# Mutational analysis of a minibinder against a DUF2059 domain-containing protein

The starting design is a 70-residue helical minibinder set against the helical face of a bacterial DUF2059 domain-containing protein. All structures and binding outcomes described here are computed, not measured.

Target sequence: MTRFPLLCLSLLMLAAPAWAQEEGEPAPASQSLPVEEGVAQVTPETLELAKKMHEIWPIRTRIESAIDNIAKNFPEEKRAEVKATIRKNVQYDQLQEESIRAMASTYTAEELQAMIDFYGSDLGRSISAKTVDYEVALRPVMTKMMDKAVMDLRTGSARQ

Starting design: MEEEVREVLEEAREFFREKGEYSEEKVREFFAEVFRMVLQYAPVPEAPMLAKGVVLAYRKLWRRERRARQ

Folding the sequences together gives this model.
């Protein structure tokens, strides 16, 4: 798990989908739904609510933290150039727009409002801030598991 | 998403071609290592864009080292 399973999408999926969406049957959504097959369920309302969620958890802040941590895998004297190169390839506006649209097409307006109310509350902010600490604590375990998986791939016997 | 992953793989191939060390085995090892590095800190939706950035960083550093050596 990385800091970005902590992205509002991952945290929201972990907290909300486990209880609101994953339980039993997906809401088959009555057949008179305004959503067309193959078209995302994006409305002006869900877009506005998704934008509010991204104000609570800005994607740029999360990406910059990831870049800082990734750069630590390089020699210290190279880190500034590595970060600058990665940043140049990150299309922050496009990524944020895609993230907002993905959120707006995934959750109903009622679900988005509930997410805003919870994650915008003092308790929700405290929980989301602690998710980073949780993932940092888990990271040594995940790193060992990933190192083993990479070793298996390098032998060529674990080909998918 | 699959297209973005393919872009990273192709960038890695170009890196090894530029180095004169191309082999699919080396490319796949490098590719796996880059994604392992990125996925420690970034969730799956953002990982390909960051991974491509990492490959570009490796290429840029290699070009600078080559120029300084020559």
């Amino acid at each position: 798990m990385t800091r970005f399973p902590l992205l509002c999408l991952s945290l929201l999926m972990l907290a909300a989908p486990a209880w609101a969406q994953e339980e039993g049957e997906p809401a088959p959504a009555s057949q008179s739904l305004p959503v067309e097959e193959g078209v995302a369920q994006v409305t002006p309302e869900t877009l506005e609510l998704a934008k509010k969620m991204h104000e609570i958890w800005p994607i740029r802040t999360r990406i910059e933290s990831a870049i800082d941590n990734i750069a630590k895998n390089f020699p210290e004297e190279k880190r500034a150039e590595v970060k600058a190169t990665i940043r140049k390839n990150v299309q922050y506006d496009q990524l944020q727009e895609e993230s907002i649209r993905a959120m707006a097409s995934t959750y109903t307006a009622e679900e988005l409002q509930a997410m805003i109310d919870f994650y915008g509350s003092d308790l929700g902010r405290s929980i989301s801030a602690k998710t980073v600490d949780y993932e940092v604590a888990l990271r040594p375990v995940m790193t060992k598991m990933m190192d083993k998986a990479v070793m298996d791939l390098r032998t060529g016997s674990a080909r998918q | 998403m699959e297209e973005e992953v393919r872009e990273v793989l192709e960038e890695a191939r170009e890196f090894f071609r530029e180095k004169g060390e191309y082999s699919e085995e080396k490319v796949r090892e490098f590719f796996a290592e880059v994604f392992r590095m990125v996925l420690q800190y970034a969730p799956v939706p953002e990982a390909p864009m960051l991974a491509k950035g990492v490959v570009l960083a490796y290429r840029k550093l290699w070009r600078r080292e080559r120029r300084a050596r020559q």

The binder sits on its second and third helices. From helix 2, Met37, Val38 and Tyr41 gather around the target's Ile70, while Glu29 and Arg36 reach its C-terminal helix. From helix 3, Leu50, Val54, Ala57, Tyr58 and Leu61 cover a nonpolar strip that includes the target's Ile67, Ile70, Phe74, Val82 and Ile86. Farther along, the binder's Arg64 and Glu65 form salt bridges with the target's Glu81 and Lys78, respectively. Each trial mutates the best design so far, called the baseline, and is compared with it.

## 1. L50S

L50S ranks far worse than the starting design. In helix 3, Leu50 rests against the target's Ile67 and Ile70; with serine, no binding arrangement is predicted with confidence. A short, polar side chain probably leaves these isoleucines uncovered and removes a hydrophobic anchor.

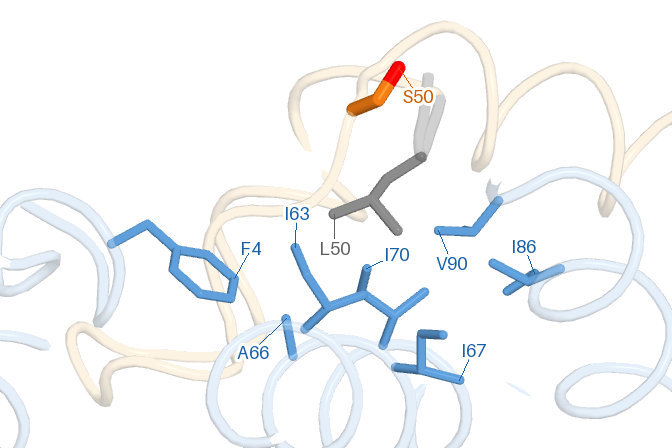
L50S overlaid on the earlier pose near the target's Ile67, Ile70 and Ile86, with the old side chain gray, the new one orange and target residues blue. Here and below, any dashes link polar atoms that lie close in one sampled model; some don't hold up in repeat predictions, and the text doesn't count them.

## 2. R36Q

With R36Q, the design ranks about the same, and the baseline stays. Arg36 in helix 2 lies against the target's Met146 and Val150, whereas glutamine finds no lasting partner. That contact appears dispensable.

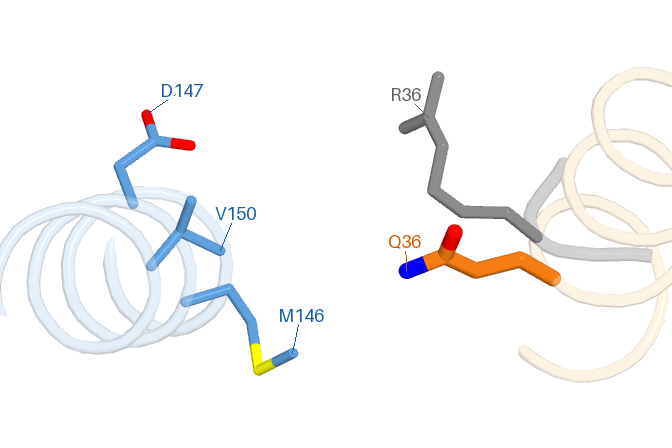
R36Q beside the target's Met146, Asp147 and Val150.

## 3. G53S

The G53S variant ranks worse. Gly53 in helix 3 only grazes the target's Thr85, Ile86 and Asn89, while serine presses against Ile86. The binder moves, with Arg36 leaving the target's Met146 and Tyr41 leaving its Arg139, although Leu39 gains a backbone hydrogen bond to that arginine. Glycine may allow a close approach that even a small side chain obstructs.

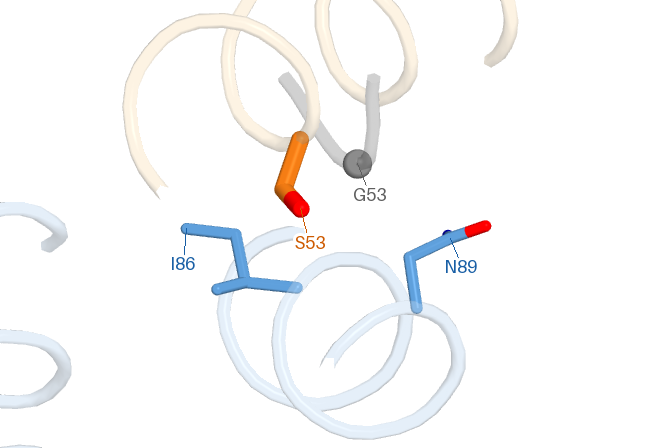
G53S with the target's Ile86 and Asn89.

## 4. R36Q/L39M/E46V/G53H

Together, R36Q/L39M/E46V/G53H rank worse. In helix 2, Gln36 hydrogen-bonds to the target's Asp147 and Met39 brushes its Arg139. In helix 3, Val46 keeps glutamate's contacts with the target's Ile63 and Leu95. His53 meets the target's Ile86, Asn89 and Val90 and bonds to the Asn89 backbone, while the binder's Met49 loses its backbone bond to Asn89. Crowding at position 53 would fit the previous trial, but the combination does not isolate it.

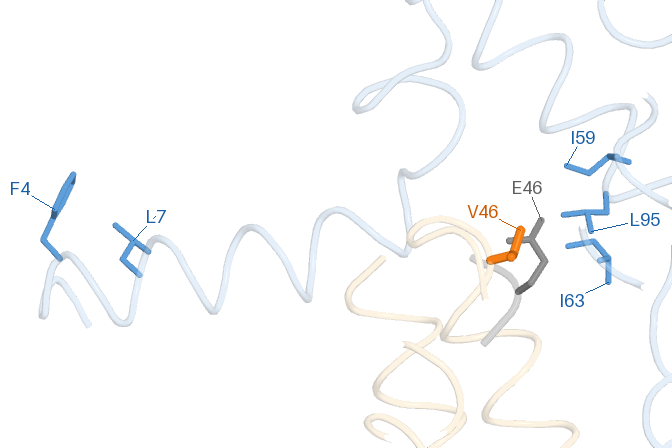
E46V among the target's Ile59, Ile63 and Leu95.

## 5. L9A/Y41Q/L56R/A57V

L9A/Y41Q/L56R/A57V also ranks worse than the baseline. Binder position 9 is off the interface. Gln41 keeps tyrosine's contacts with the target's Ala66, Asn69 and Ile70 and adds a hydrogen bond to Asn69, but loses Arg139. Arg56 hydrogen-bonds to the target's Asn89, which leucine simply touched, and Val57 reaches its Phe74 as well as Val82 and Thr85. Meanwhile, the binder's Val54 parts from the target's Ile86. The new hydrogen bonds may not repay the disturbed packing, though no single mutation can be blamed.

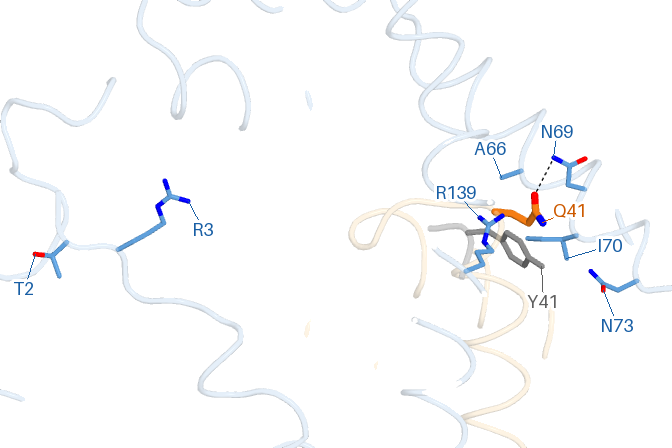
Y41Q near the target's Ala66, Asn69, Ile70 and Arg139.

## 6. K19M

K19M ranks better and becomes the baseline. Neither lysine nor methionine at this helix 1 position holds a contact with the target. The binder settles differently, with Arg36 leaving the target's Met146, but the contacts do not explain the gain. An effect on the binder's own fold is possible.

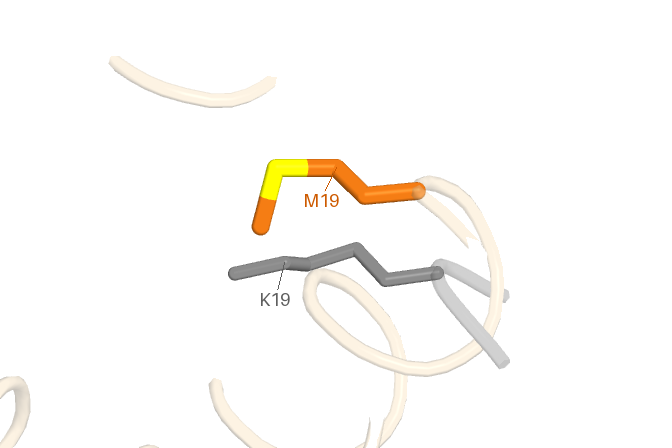
K19M, with no target residue near enough to be drawn.

## 7. E4K

Reversing a helix 1 charge with E4K leaves the rank essentially unchanged. Glu4 began near the target's like-charged Glu98, but in the current baseline it has no persistent contact, and lysine gains none. The mutation is not retained.

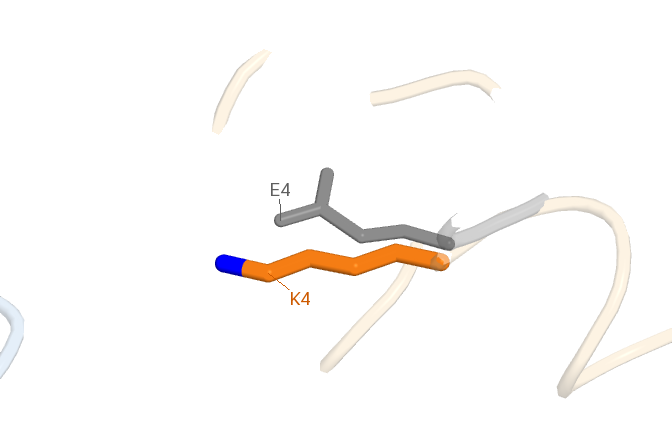
E4K with the old binder overlaid on the new pose and no target residue within drawing range.

## 8. A42R

The A42R design ranks far worse. Ala42, in the loop after helix 2, lightly touches the target's Ala66 and Arg139; arginine only skims Glu135. As the binder moves, Val38 and Tyr41 both lose the target's Ile70. A long, charged side chain here seems to pull helix 2 off its hydrophobic seat.

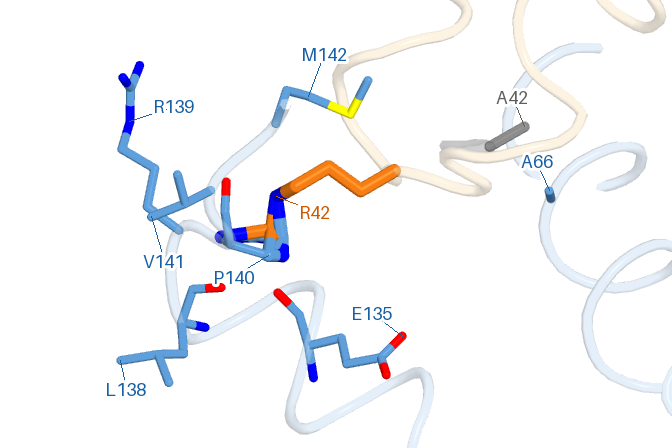
A42R with the target's Ala66, Glu135 and Arg139.

## 9. V38L

V38L ranks worse, conservative though the change is. Leucine meets the target's Ile70 as valine did, but neighboring Met37 loses its hold on that residue. A new salt bridge between the binder's Lys60 and the target's Glu81 does not compensate. The larger side chain probably fits this part of helix 2 less snugly.

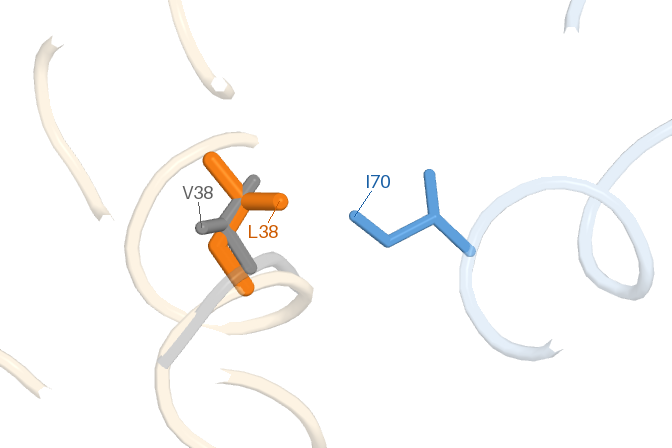
V38L at the target's Ile70, with the old binder overlaid on the new pose.

## 10. E4Q/Y41F/G53S/L61I

The combination E4Q/Y41F/G53S/L61I ranks far worse. Gln4 only approaches the target's Glu98. Phe41 keeps the target's Ala66, Asn69 and Ile70 and adds Val136, but lacks the backbone hydrogen bond to Arg139 seen with tyrosine. Ile61 preserves leucine's contacts with the target's Phe74 and Lys78, and Ser53 again meets its Ile86.

Elsewhere, the binder's Leu50 slides from the target's Ile67 to Ile63, and Met49 and Lys52 lose interactions with the target's Asn89. Ser53 is a plausible contributor, given trial 3, but the other mutations may share the cost.

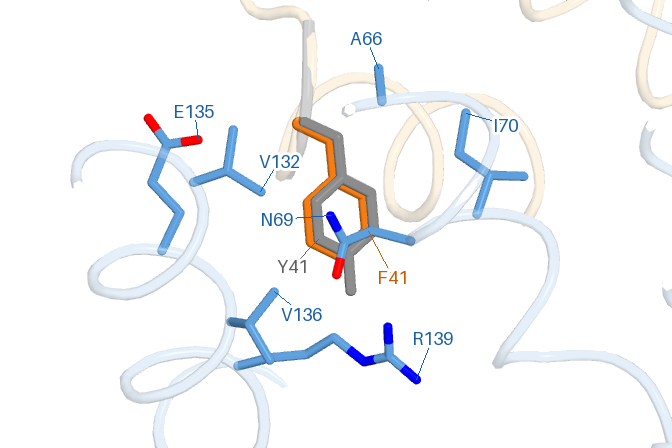
Y41F near the target's Ala66, Asn69, Ile70 and Val136, with the old binder overlaid on the new pose.

## 11. M49Q

M49Q ranks better and joins K19M in the baseline. Met49, early in helix 3, lies against the target's Val90 and Gln91 and makes a backbone hydrogen bond to Asn89. Glutamine keeps that bond, rests against Gln91 and Leu95, and adds hydrogen bonds to Gln94 and the Gln91 backbone. The binder's Glu46 also gains contact with the target's Ile59. An amide with roughly methionine's reach appears well suited to this polar loop and the helix following it.

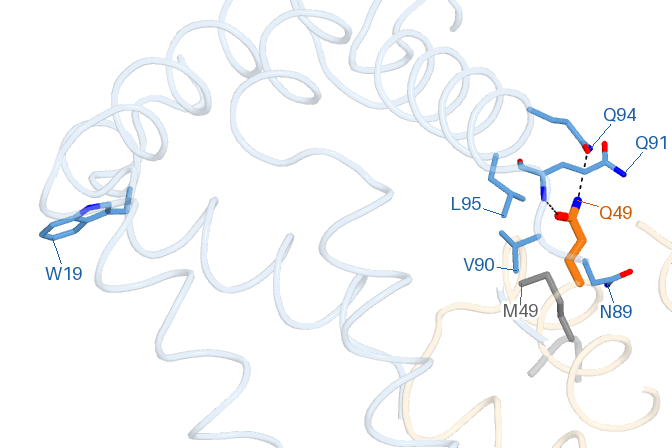
M49Q among the target's Asn89, Val90, Gln91, Gln94 and Leu95.

## 12. Q40S

Q40S ranks level with the baseline and is not carried forward. Gln40 in helix 2 has only glancing contact with the target's Arg139 and Met146, and serine has equally little with Met142. Neither side chain seems to contribute much.

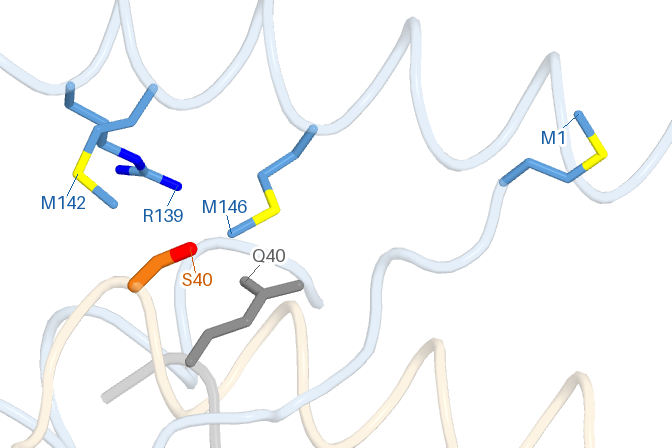
Q40S beside the target's Arg139, Met142 and Met146.

## 13. Q49N

Shortening the amide with Q49N yields a design that ranks far worse. Asparagine retains the backbone hydrogen bond to the target's Asn89 but loses glutamine's interactions with Gln91, Gln94 and Leu95. The binder's Glu46 also leaves the target's Ile59. Since methionine is workable here and glutamine better, the position probably needs length as well as benefiting from polarity.

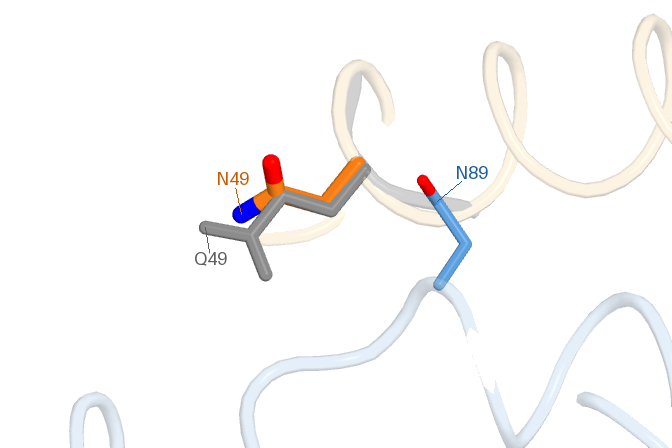
Q49N at the target's Asn89, with the old binder overlaid on the new pose.

## 14. G53S

On the current baseline, G53S ranks far worse. Serine once more bears against the target's Ile86, which glycine only grazed. The binder's Gln49 loses its backbone bond to the target's Asn89, Lys52 leaves that same residue, and Val38 separates from the target's Ile70. A penalty on different backgrounds strengthens the inference that helix 3 has little room here.

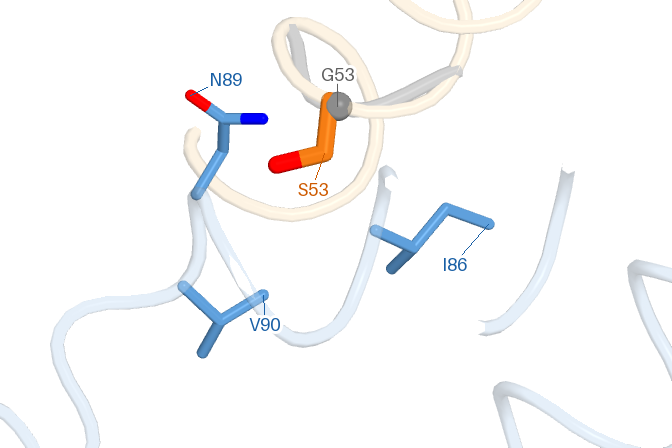
G53S near the target's Ile86, Asn89 and Val90, with the old binder overlaid on the new pose.

## 15. M37K

There is no appreciable change in rank with M37K, so methionine stays. Met37 in helix 2 contacts the target's Ile70 and Asn73, while lysine just brushes Asn73. The binder's Val38 and Tyr41 may cover Ile70 well enough without it.

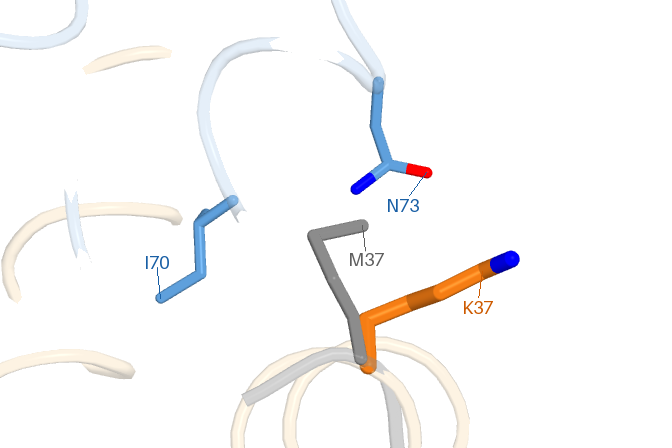
M37K with the target's Ile70 and Asn73.

## 16. E46W/L50M/R64M/E65I

E46W/L50M/R64M/E65I ranks far worse. These helix 3 mutations place the binder in a different orientation. Glu46 had touched the target's Ile59, Ile63 and Leu95 and paired with its Arg62; tryptophan has no stable partner. Position 50 exchanges the target's Ile67 for Phe4. Salt bridges from the binder's Arg64 to Glu81 and Glu65 to Lys78 disappear, with Met64 meeting the target's Trp19 and Ile65 its Glu81, Val82 and Thr85. Replacing charges with nonpolar groups may remove what keeps the helix in register, although the individual effects cannot be separated.

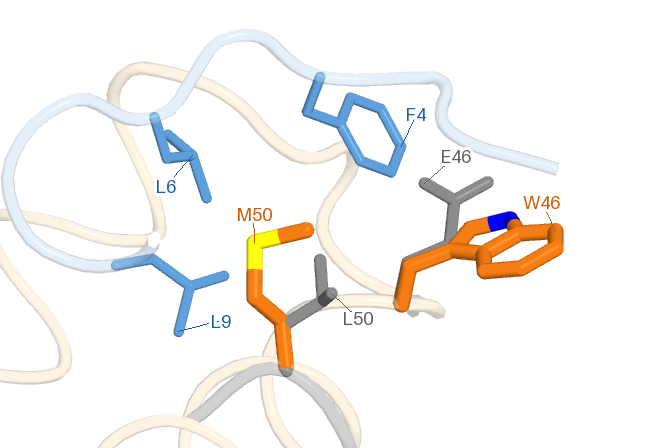
L50M and E46W near the target's Phe4, Leu6 and Leu9, with the old binder overlaid on the new pose.

## 17. K26D/E33A/P45L/R64E

K26D/E33A/P45L/R64E ranks better, and the whole set enters the baseline. In helix 2, Asp26 comes into faint contact with the target's Arg154, where lysine had none, and position 33 remains clear of the target. In the loop before helix 3, Pro45 only skimmed the target's Leu95, whereas leucine nestles against Leu95, Glu98 and Ser99. Position 64 trades a salt bridge with the target's Glu81 for one with Lys78, although the new glutamate remains near the like-charged Glu81. The binder's Glu46 loses the target's Ile59.

The added packing by Leu45 is a plausible source of the gain, but no variant tests it alone.

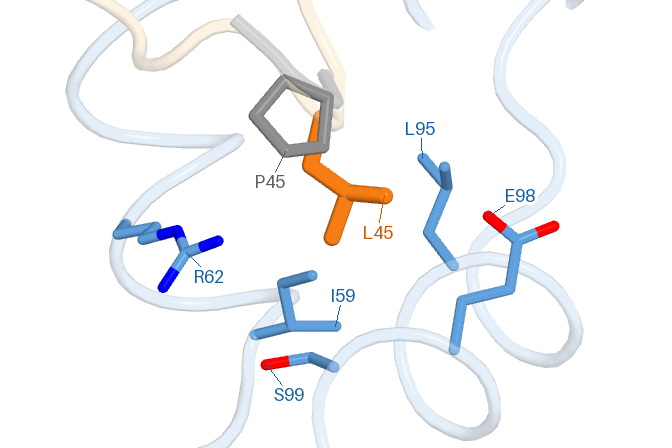
P45L beside the target's Leu95, Glu98 and Ser99, with the old binder overlaid on the new pose.

## 18. E2Y

The E2Y variant ranks about the same and is not adopted. Neither residue at this position in helix 1 engages the target consistently, so the aromatic ring has no evident role.

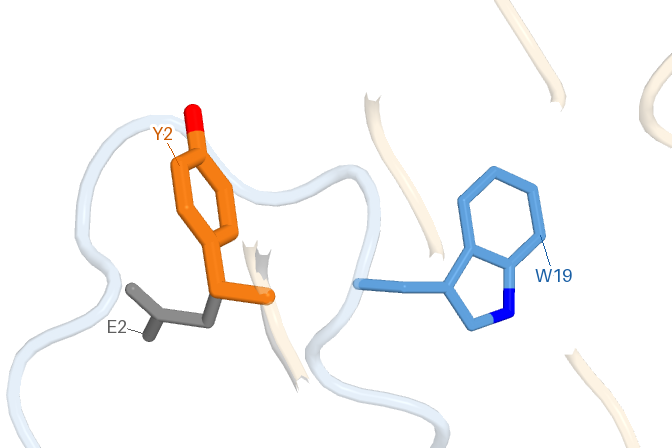
E2Y and the target's Trp19, with the old binder overlaid on the new pose.

## 19. L39I

L39I makes no clear difference to the rank, and leucine remains. Leu39 in helix 2 has marginal contact with the target's Leu9, which isoleucine does not sustain. The position appears peripheral.

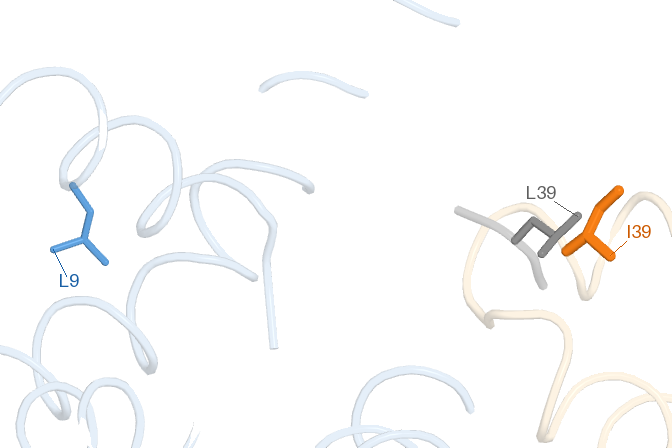
L39I near the target's Leu9.

## The final design and what the target favors

The best design is that of trial 17, carrying K19M/K26D/E33A/P45L/M49Q/R64E. It ranks far better than the start, and its interface is predicted with confidence.

Final design: MEEEVREVLEEAREFFREMGEYSEEDVREFFAAVFRMVLQYAPVLEAPQLAKGVVLAYRKLWREERRARQ

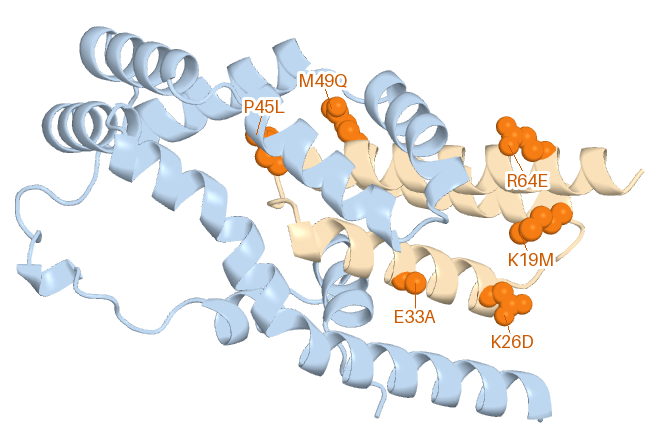
The final complex, with the target pale blue, the binder pale orange and side chains that differ from the start shown as orange spheres.

The predictions favor a closely fitted hydrophobic center. The binder's Leu50 covers the target's Ile67 and Ile70, supported by Val38 and Tyr41, while Val54, Ala57, Tyr58 and Leu61 continue across the target's Ile86, Val82 and Phe74. Glycine is preferred at binder position 53, and alanine over arginine at 42. At 49, glutamine supplies the reach and hydrogen bonding for the target's Gln91 and Gln94.

Around this center, the best model places Leu45 against the target's Leu95 and pairs the binder's Glu29, Glu46, Lys60 and Glu64 with the target's Arg154, Arg62, Glu81 and Lys78, respectively, though these features are not tested singly. Met19 is favored for reasons the interface does not reveal, and binder positions 2, 4, 36, 37, 39 and 40 tolerate the single substitutions tried.

The changes to avoid, as far as predicted binding goes, are a small polar residue at 50, a shortened side chain at 49, added bulk at 38, 42 or 53, and probably wholesale replacement of the charges along helix 3.